# Tuning a minibinder against a PD(D/E)XK endonuclease domain

Target sequence: MASYQTSKGTTSELIAQELLTSKGFSVHTPISDESYDLIAHENGTRVSFRVQVKTLQVRTDRENALVVKAVKSNGRPYTVDEVDYILAVDLDNTTGYLVENTGQKEYWSKDYETAERKWSKLSFGTNEYGDVV

Starting binder sequence: QRERSPDFSGQYRRFYRLKREAKKTSSRRELRRIRKRLKIGKLLLKIQLEDNPGDEERRREIRRIIREIEELLEEMRRRERRRRR

Predicted starting complex, target first:
């Protein structure tokens, strides 16, 4: 039986793949043990980048700030040579935020409005009237 | 309703940081990383255009940032060509 924490991580990875696919990326998972979870590739531009997936935290002890804890199991951050972006999945809203990796252990935004201006939000599509389809 | 907009969205701040870093370094490895980040940023901004079809102020802002990224990428290409001579 998978642990609750393992299930959240697995769910976040599945949502991340679906979000990226919905935006026109092909998603590639490594066979080898790597510091990133996937490579996102866009054929038209030939842009590829390495993505580490994390579950977004809403810290009620910090006035509901949005926090991305970007550390390996050994407590060290991902280097800019290992990971290009962290995709922080918001399980409650089924959205994600691509956060540029600058080698920090933690990234935060004051609230959702700040996060949408600061990070690159991914959501499943809406029609031209703003409805989620 | 807001006063003078800070208009310092994280997208502008990220772009100007990368521009400053590109100006400060001559490391080929760092310049490759910066170019890659600019290309990714441009792609993500194009996705945001598709996600915001009715918000003309935001769309104008996004297009402006995309143009500035394209200009910086071109400047970086010219600089790299001069070094290879």
């Amino acid at each position: 039986m998978a642990s609750y924490q393992t299930s959240k991580g697995t769910t976040s990875e599945l949502i991340a793949q679906e979000l990226l696919t919905s935006k026109g990326f092909s998603v590639h998972t490594p066979i080898s043990d790597e510091s990133y979870d996937l490579i996102a590739h866009e054929n038209g531009t030939r842009v590829s980048f390495r993505v580490q997936v994390k579950t977004l935290q809403v810290r009620t002890d910090r006035e509901n700030a949005l926090v991305v804890k970007a550390v390996k199991s050994n407590g060290r951050p991902y280097t800019v040579d290992e990971v290009d972006y962290i995709l922080a999945v918001d399980l409650d809203n089924t959205t994600g935020y691509l956060v540029e990796n600058t080698g920090q252990k933690e990234y935060w935004s004051k609230d959702y409005e700040t996060a949408e201006r600061k990070w690159s939000k991914l959501s499943f599509g809406t029609n031209e009237y703003g409805d989620v389809v | 309703q807001r006063e003078r907009s800070p208009d310092f969205s994280g997208q502008y701040r990220r772009f100007y940081r990368l521009k400053r870093e590109a100006k400060k370094t001559s490391s080929r490895r760092e310049l490759r990383r910066i170019r890659k980040r600019l290309k990714i940023g441009k792609l993500l901004l194009k996705i945001q255009l598709e996600d915001n079809p009715g918000d003309e102020e935001r769309r104008r802002e996004i297009r402006r940032i995309i143009r500035e990224i394209e200009e910086l990428l071109e400047e970086m290409r010219r600089r790299e060509r001069r070094r290879r001579r």

The target was a PD(D/E)XK endonuclease domain-containing protein from Staphylococcaceae, and the binder was an 85-residue helical minibinder. The site combined a hydrophobic patch (target F25, V47, F49, Y85 and L98) with charged borders, including acidic D84 and E100 and basic K23 and R117. The binder's second helix lay across the patch, while its first helix reached target E100 and R117.

All structures and binding changes here were computed, not measured. Each variant was built on the best design so far, called the reference, and compared with it.

## 1. S9->E, R33->P and D51->S

The first variant combined S9->E, R33->P and D51->S, and its predicted affinity was much lower. Binder S9, in the first helix, had rested against target R117. In the second helix, R33 had leaned on target V80, and D51 had formed a salt bridge with target K23. None of the replacements held a steady contact. Proline may also have distorted the helix, but this variant could not separate the effects.

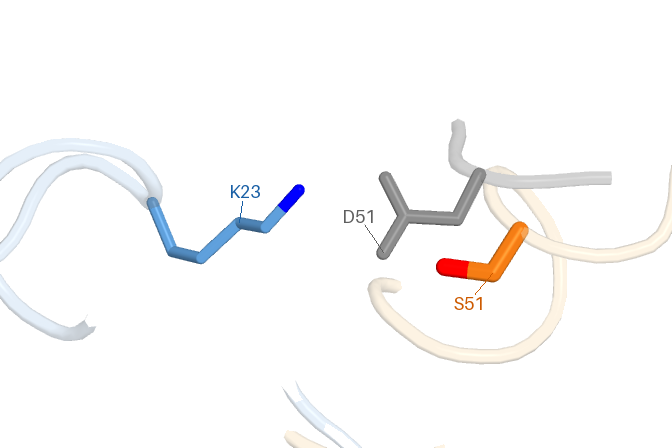
D51->S beside target K23, with the old side chain in gray, the new one in orange and the target in blue. These views use one predicted model apiece and draw its polar contacts as dashes; the description keeps to bonds found in a majority of the models.

## 2. D51->V

On its own, D51->V was predicted to be very harmful. Valine only grazed target K23 and had no charge to pair with it. Binder R37 gained a salt bridge with target D84, but that did not compensate, suggesting that the charge pair at position 51 mattered.

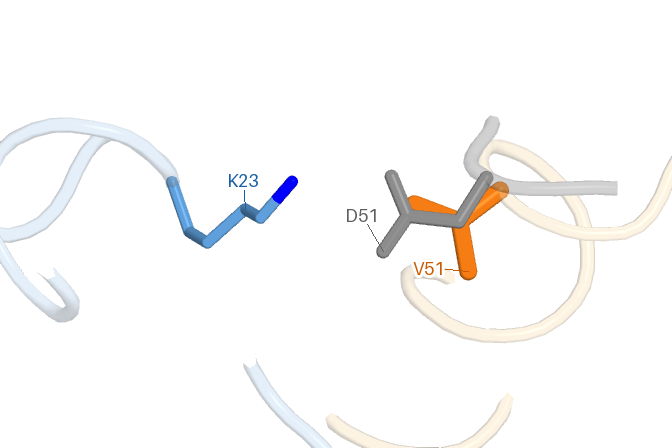
D51->V next to target K23.

## 3. L44->Y

With L44->Y, the modelled interaction got far weaker. Binder L44, in the second helix, had nestled against target Y85, L98 and S120. The tyrosine variant could not be placed reliably on the target, so its contacts were unknown. One plausible reading is that the larger ring and its hydroxyl did not fit the space leucine had occupied.

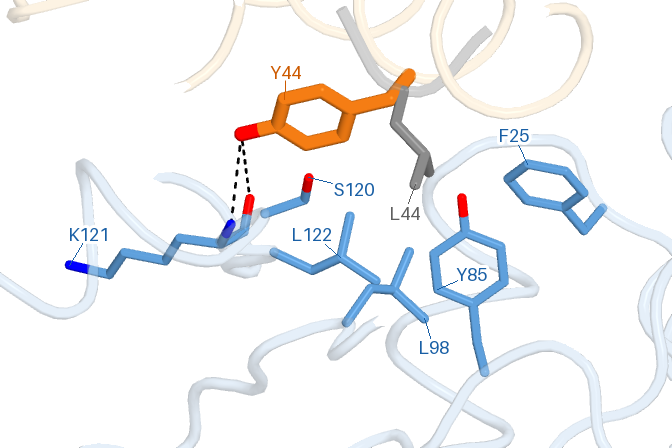
L44->Y among target F25, Y85, L98 and S120.

## 4. K36->H, R37->K and L43->A

Together, K36->H, R37->K and L43->A were predicted to destabilize the complex. Binder K36 had touched target F49 and paired with target D84, whereas histidine hydrogen-bonded to the backbone of target S48. Lysine at 37 kept the positive charge but lost arginine's contacts with target D84, E100 and N101. Binder L43 had covered target F25, E42 and V47, and alanine only brushed E42. Any of these second-helix losses could have contributed.

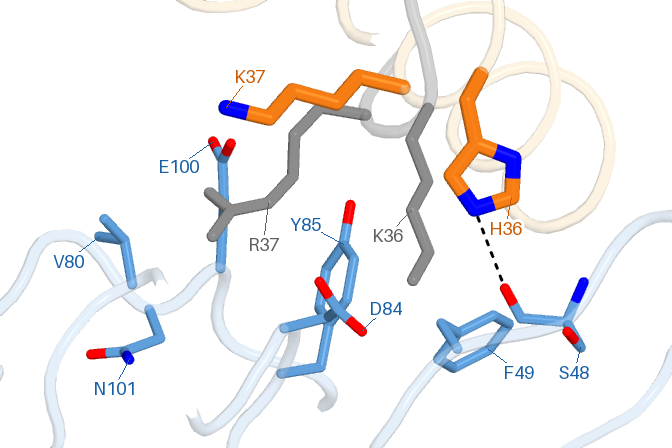
R37->K and K36->H near target S48, F49, D84 and E100.

## 5. P53->N

Predicted affinity was lower after P53->N. This binder loop proline had only skimmed target E128, and asparagine made no lasting contact. Farther away, binder G10 and Q11 lost hydrogen bonds to the backbones of target R117 and W119, respectively. The local contacts explained little, though proline's rigidity may have helped position the helices.

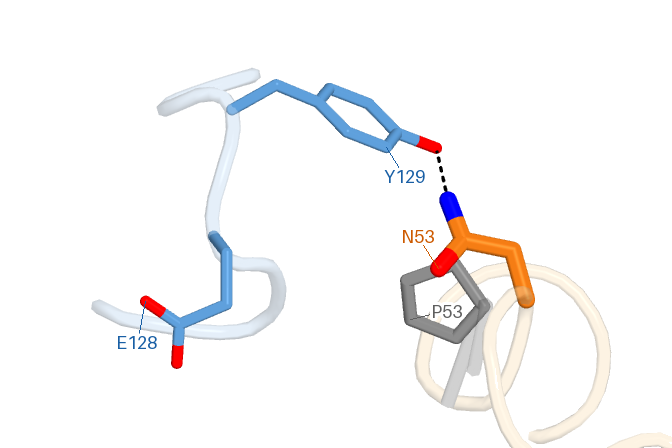
P53->N near target E128 and Y129.

## 6. R14->K, R17->Y and G41->I

Combining R14->K, R17->Y and G41->I made the modelled interaction much weaker. In the binder's first helix, lysine at 14 still lay against target E100, but tyrosine at 17 gave up a salt bridge to that glutamate. Isoleucine at 41, like glycine, hardly touched target Y85, and binder R37 lost its hydrogen bond to target N101. The missing charge pair and the added bulk were both possible causes.

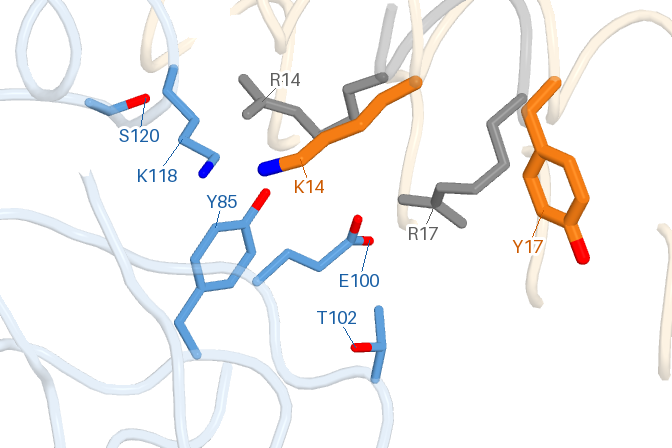
R14->K and R17->Y around target Y85, E100 and T102.

## 7. R14->M

R14->M was predicted to be helpful, and this variant became the reference. Arginine had pressed against target E100 without forming a salt bridge, while methionine made only a glancing contact. Meanwhile, binder R37 gained a salt bridge with target D84. With binder R17 and R37 already paired to target E100, removing a third arginine may have eased crowding among positive charges.

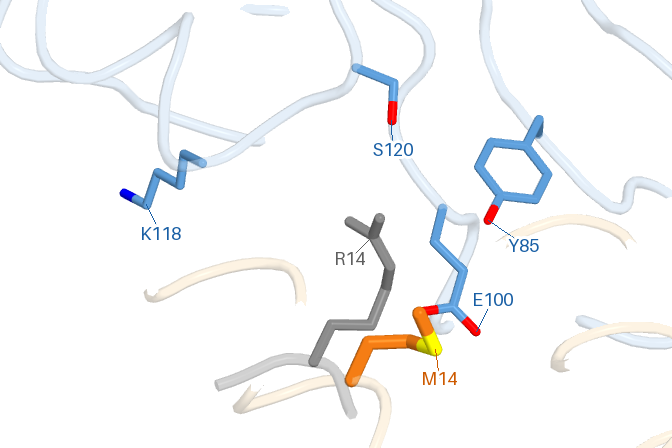
R14->M beside target Y85, E100, K118 and S120.

## 8. S5->N, K46->R and E61->T

Adding S5->N, K46->R and E61->T gave higher predicted affinity, and all three joined M14 in the reference. Serine at binder loop position 5 had made no steady contact, but asparagine formed a hydrogen bond through its backbone to target R117. That residue also gained a salt bridge with binder D7 and a backbone hydrogen bond with binder S9.

Binder R46 just grazed target T45, and binder T61, in the third helix, stayed out of contact. The gains around target R117 offered a plausible explanation, although no mutation was tested alone.

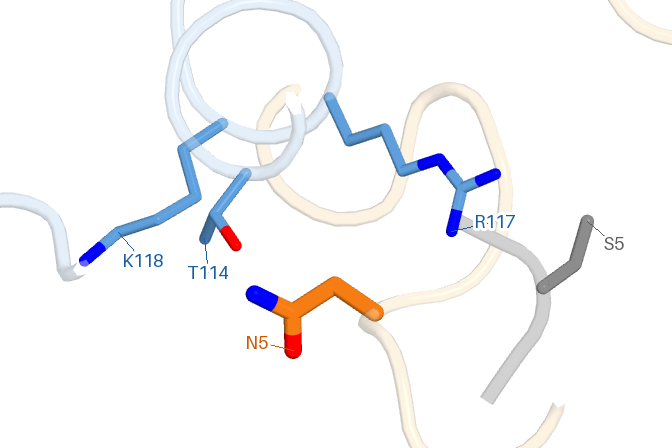
S5->N near target T114, R117 and K118, with the old binder overlaid on the new pose.

## 9. D51->E

Next came D51->E, which was predicted to be harmful. Glutamate preserved the salt bridge with target K23 and added contacts with target K121, L122 and S123. Elsewhere, however, binder G10, R29 and R33 lost contacts with target R117, D81 and V80, respectively. The longer side chain may have shifted the binder, buying local contacts at the expense of distant ones.

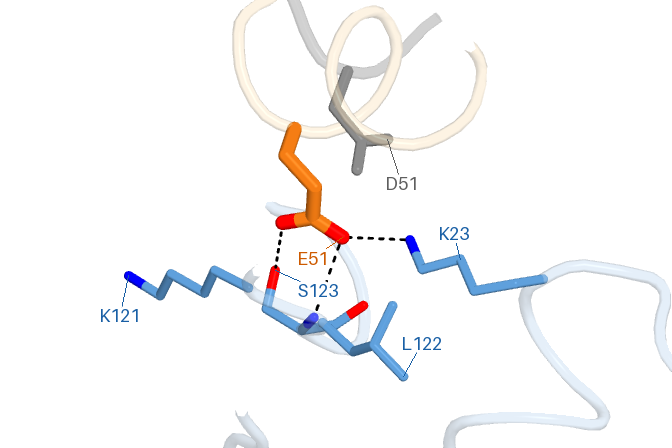
D51->E with target K23, K121, L122 and S123.

## 10. N5->D

N5->D left predicted affinity about the same, so the reference kept asparagine. Both residues hydrogen-bonded to target R117 through the binder's backbone, which probably explains why swapping an amide for a similarly sized acid mattered so little.

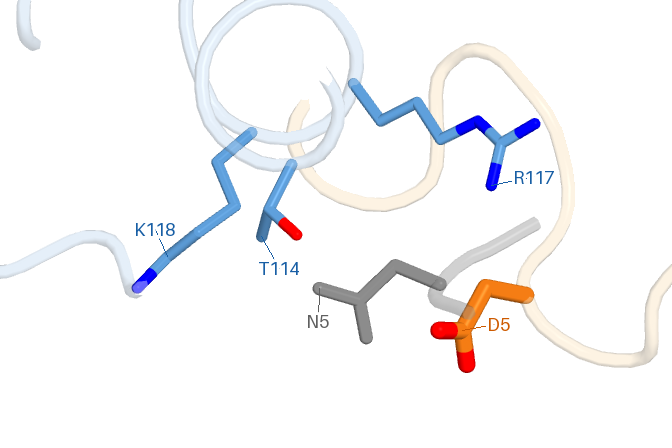
N5->D alongside target T114, R117 and K118.

## 11. R17->E, K36->Q and L43->V

The set R17->E, K36->Q and L43->V weakened the modelled interaction. Reversing the charge at binder position 17 removed the salt bridge to target E100. Glutamine at 36 lost target F49 and D84 and only brushed S48. Valine at 43 still met target F25, E42 and V47, so the lost charge pairs seemed likelier causes. Backbone hydrogen bonds from binder S9 and G10 to target R117 also disappeared.

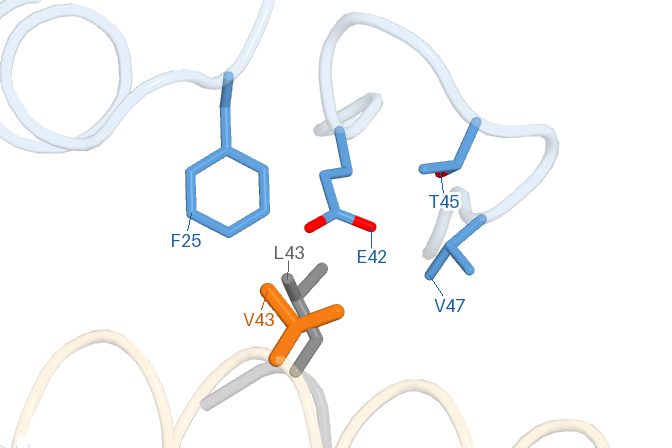
L43->V against target F25, E42, T45 and V47.

## 12. S9->E

By itself, S9->E was predicted to be harmless but brought no clear gain, and serine stayed. Glutamate kept the backbone-to-backbone hydrogen bond with target R117, which needs no particular side chain. This hinted that the other mutations drove the loss in variant 1, although the reference had changed since then.

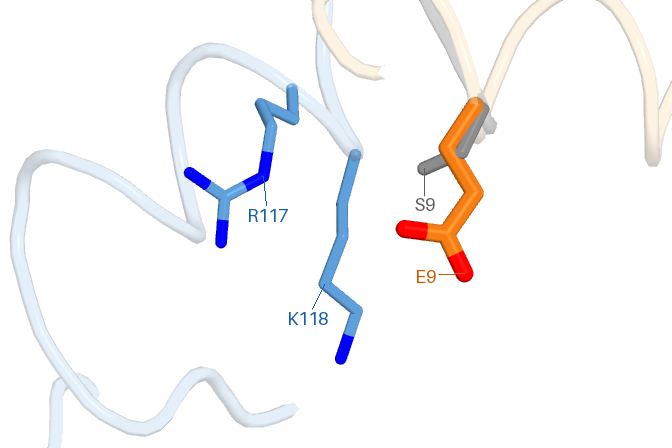
S9->E beside target R117 and K118.

## 13. K36->N

K36->N was predicted to destabilize the complex severely. Lysine had lain along target F49 and paired with target D84, despite the nearby positive charge of target R50. The short, neutral asparagine held neither contact, and binder I40 also lost touch with target D84. Lysine's reach and charge apparently outweighed any repulsion.

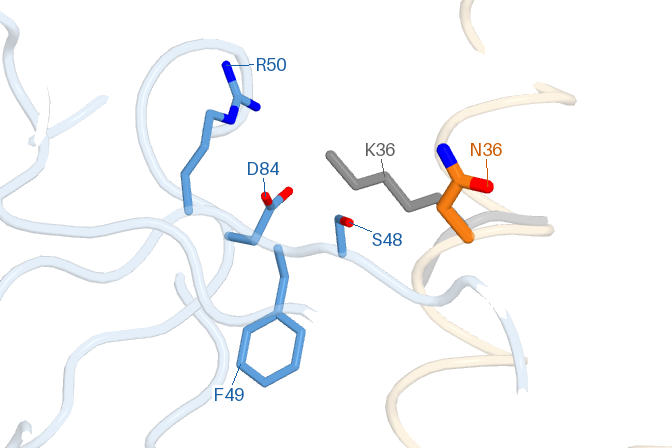
K36->N among target S48, F49, R50 and D84.

## 14. R37->L

After R37->L, predicted affinity was far lower. Binder R37 had formed salt bridges with target D84 and E100 and hydrogen bonds to the backbones of target V80, V83 and N101. Arginine's flat, charged tip can donate hydrogen bonds in several directions, which suits such an oxygen-rich spot. Leucine offered none of this and only grazed target Y85 and E100.

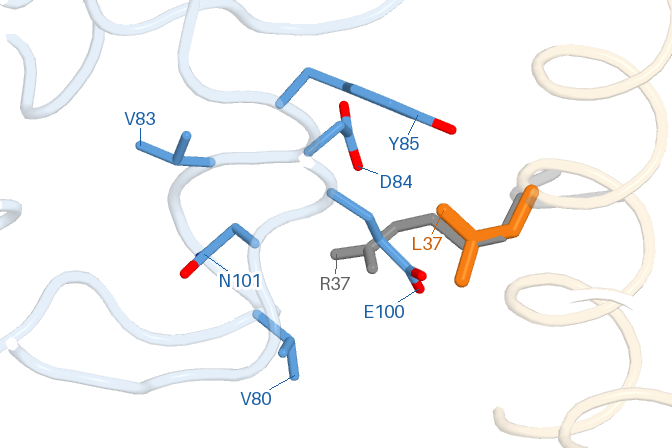
R37->L amid target V80, V83, D84, E100 and N101.

## 15. R37->A

R37->A made the modelled interaction weaker. Alanine lost the same polar network and had no steady target contact, while binder R33, K36 and I40 each lost some packing. The penalty was smaller than with leucine, perhaps because an empty space was easier to tolerate than a bulky nonpolar group beside acidic residues.

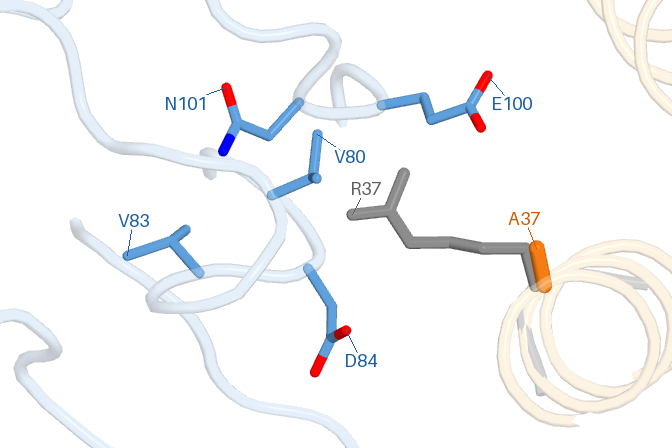
R37->A with target V80, V83, D84, E100 and N101.

## 16. G10->A, L43->A and L44->I

The combination of G10->A, L43->A and L44->I was predicted to be highly harmful. Binder position 10 traded its backbone hydrogen bond with target R117 for contact with target K118. Alanine at 43 scarcely reached target F25, E42 and V47. Isoleucine at 44 kept target Y85 and L98 but exchanged S120 for F49. Thinner hydrophobic coverage and the lost hydrogen bond may both have played a part.

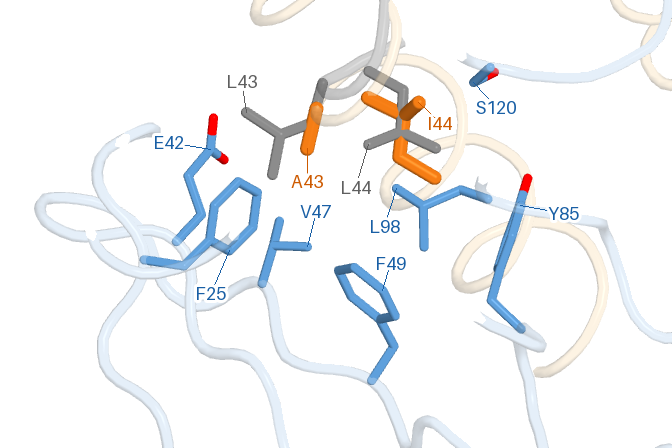
L44->I and L43->A over target F25, V47, F49, Y85 and L98.

## 17. M14->R, R37->L and G41->N

With M14->R, R37->L and G41->N, predicted affinity was much lower. The restored binder R14 formed a salt bridge with target E100, but leucine again erased the polar network at position 37. Asparagine at 41 hardly touched target Y85. Since R37->L alone had carried a large penalty, it was probably enough to explain this one.

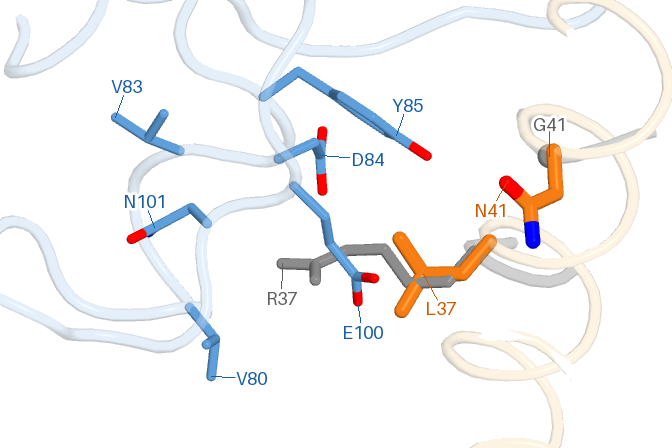
R37->L and G41->N near target D84, Y85, E100 and N101.

## The final design

The best design was variant 8, carrying S5->N, R14->M, K46->R and E61->T. Its predicted affinity was much higher than that of the starting binder, and its interface was modelled with confidence.

Final binder sequence: QRERNPDFSGQYRMFYRLKREAKKTSSRRELRRIRKRLKIGKLLLRIQLEDNPGDEERRRTIRRIIREIEELLEEMRRRERRRRR

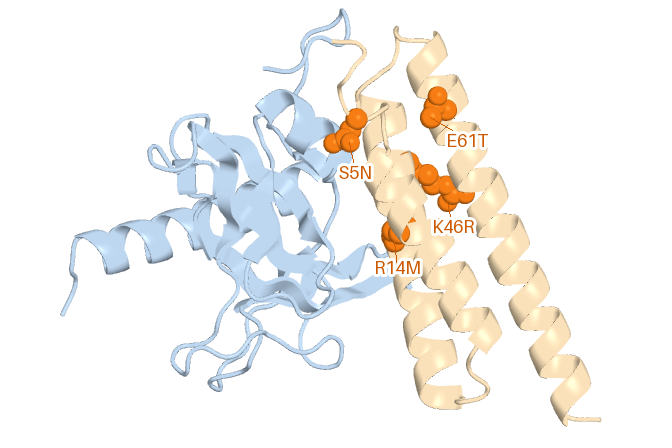
The final complex, with the target in pale blue, the binder in pale orange and the mutated side chains as orange spheres.

## What this target wants from a binder

The predictions favored a second helix with a hydrophobic middle and charged anchors on either side. The clearest preferences were arginine at binder position 37, between target D84 and E100, lysine at 36, beside target F49 and D84, and aspartate at 51, opposite target K23. Between these anchors, binder I40, L43, L44 and I47 covered the hydrophobic patch with medium-sized aliphatic side chains.

In the first helix, the favored design paired binder R17 with target E100 and had neutral methionine at 14. Binder positions 5, 9 and 10 engaged target R117 through their backbones, supported by a salt bridge from binder D7. Positions 5 and 9 each tolerated an acidic side chain.

The predictions argued against neutralizing the charged anchors, putting tyrosine at binder position 44 or swapping the loop proline at 53 for asparagine. Alanine at 43 was also suspect, though it appeared only alongside other mutations. Even keeping a charge was no guarantee: glutamate at 51 added local contacts and still lowered predicted affinity.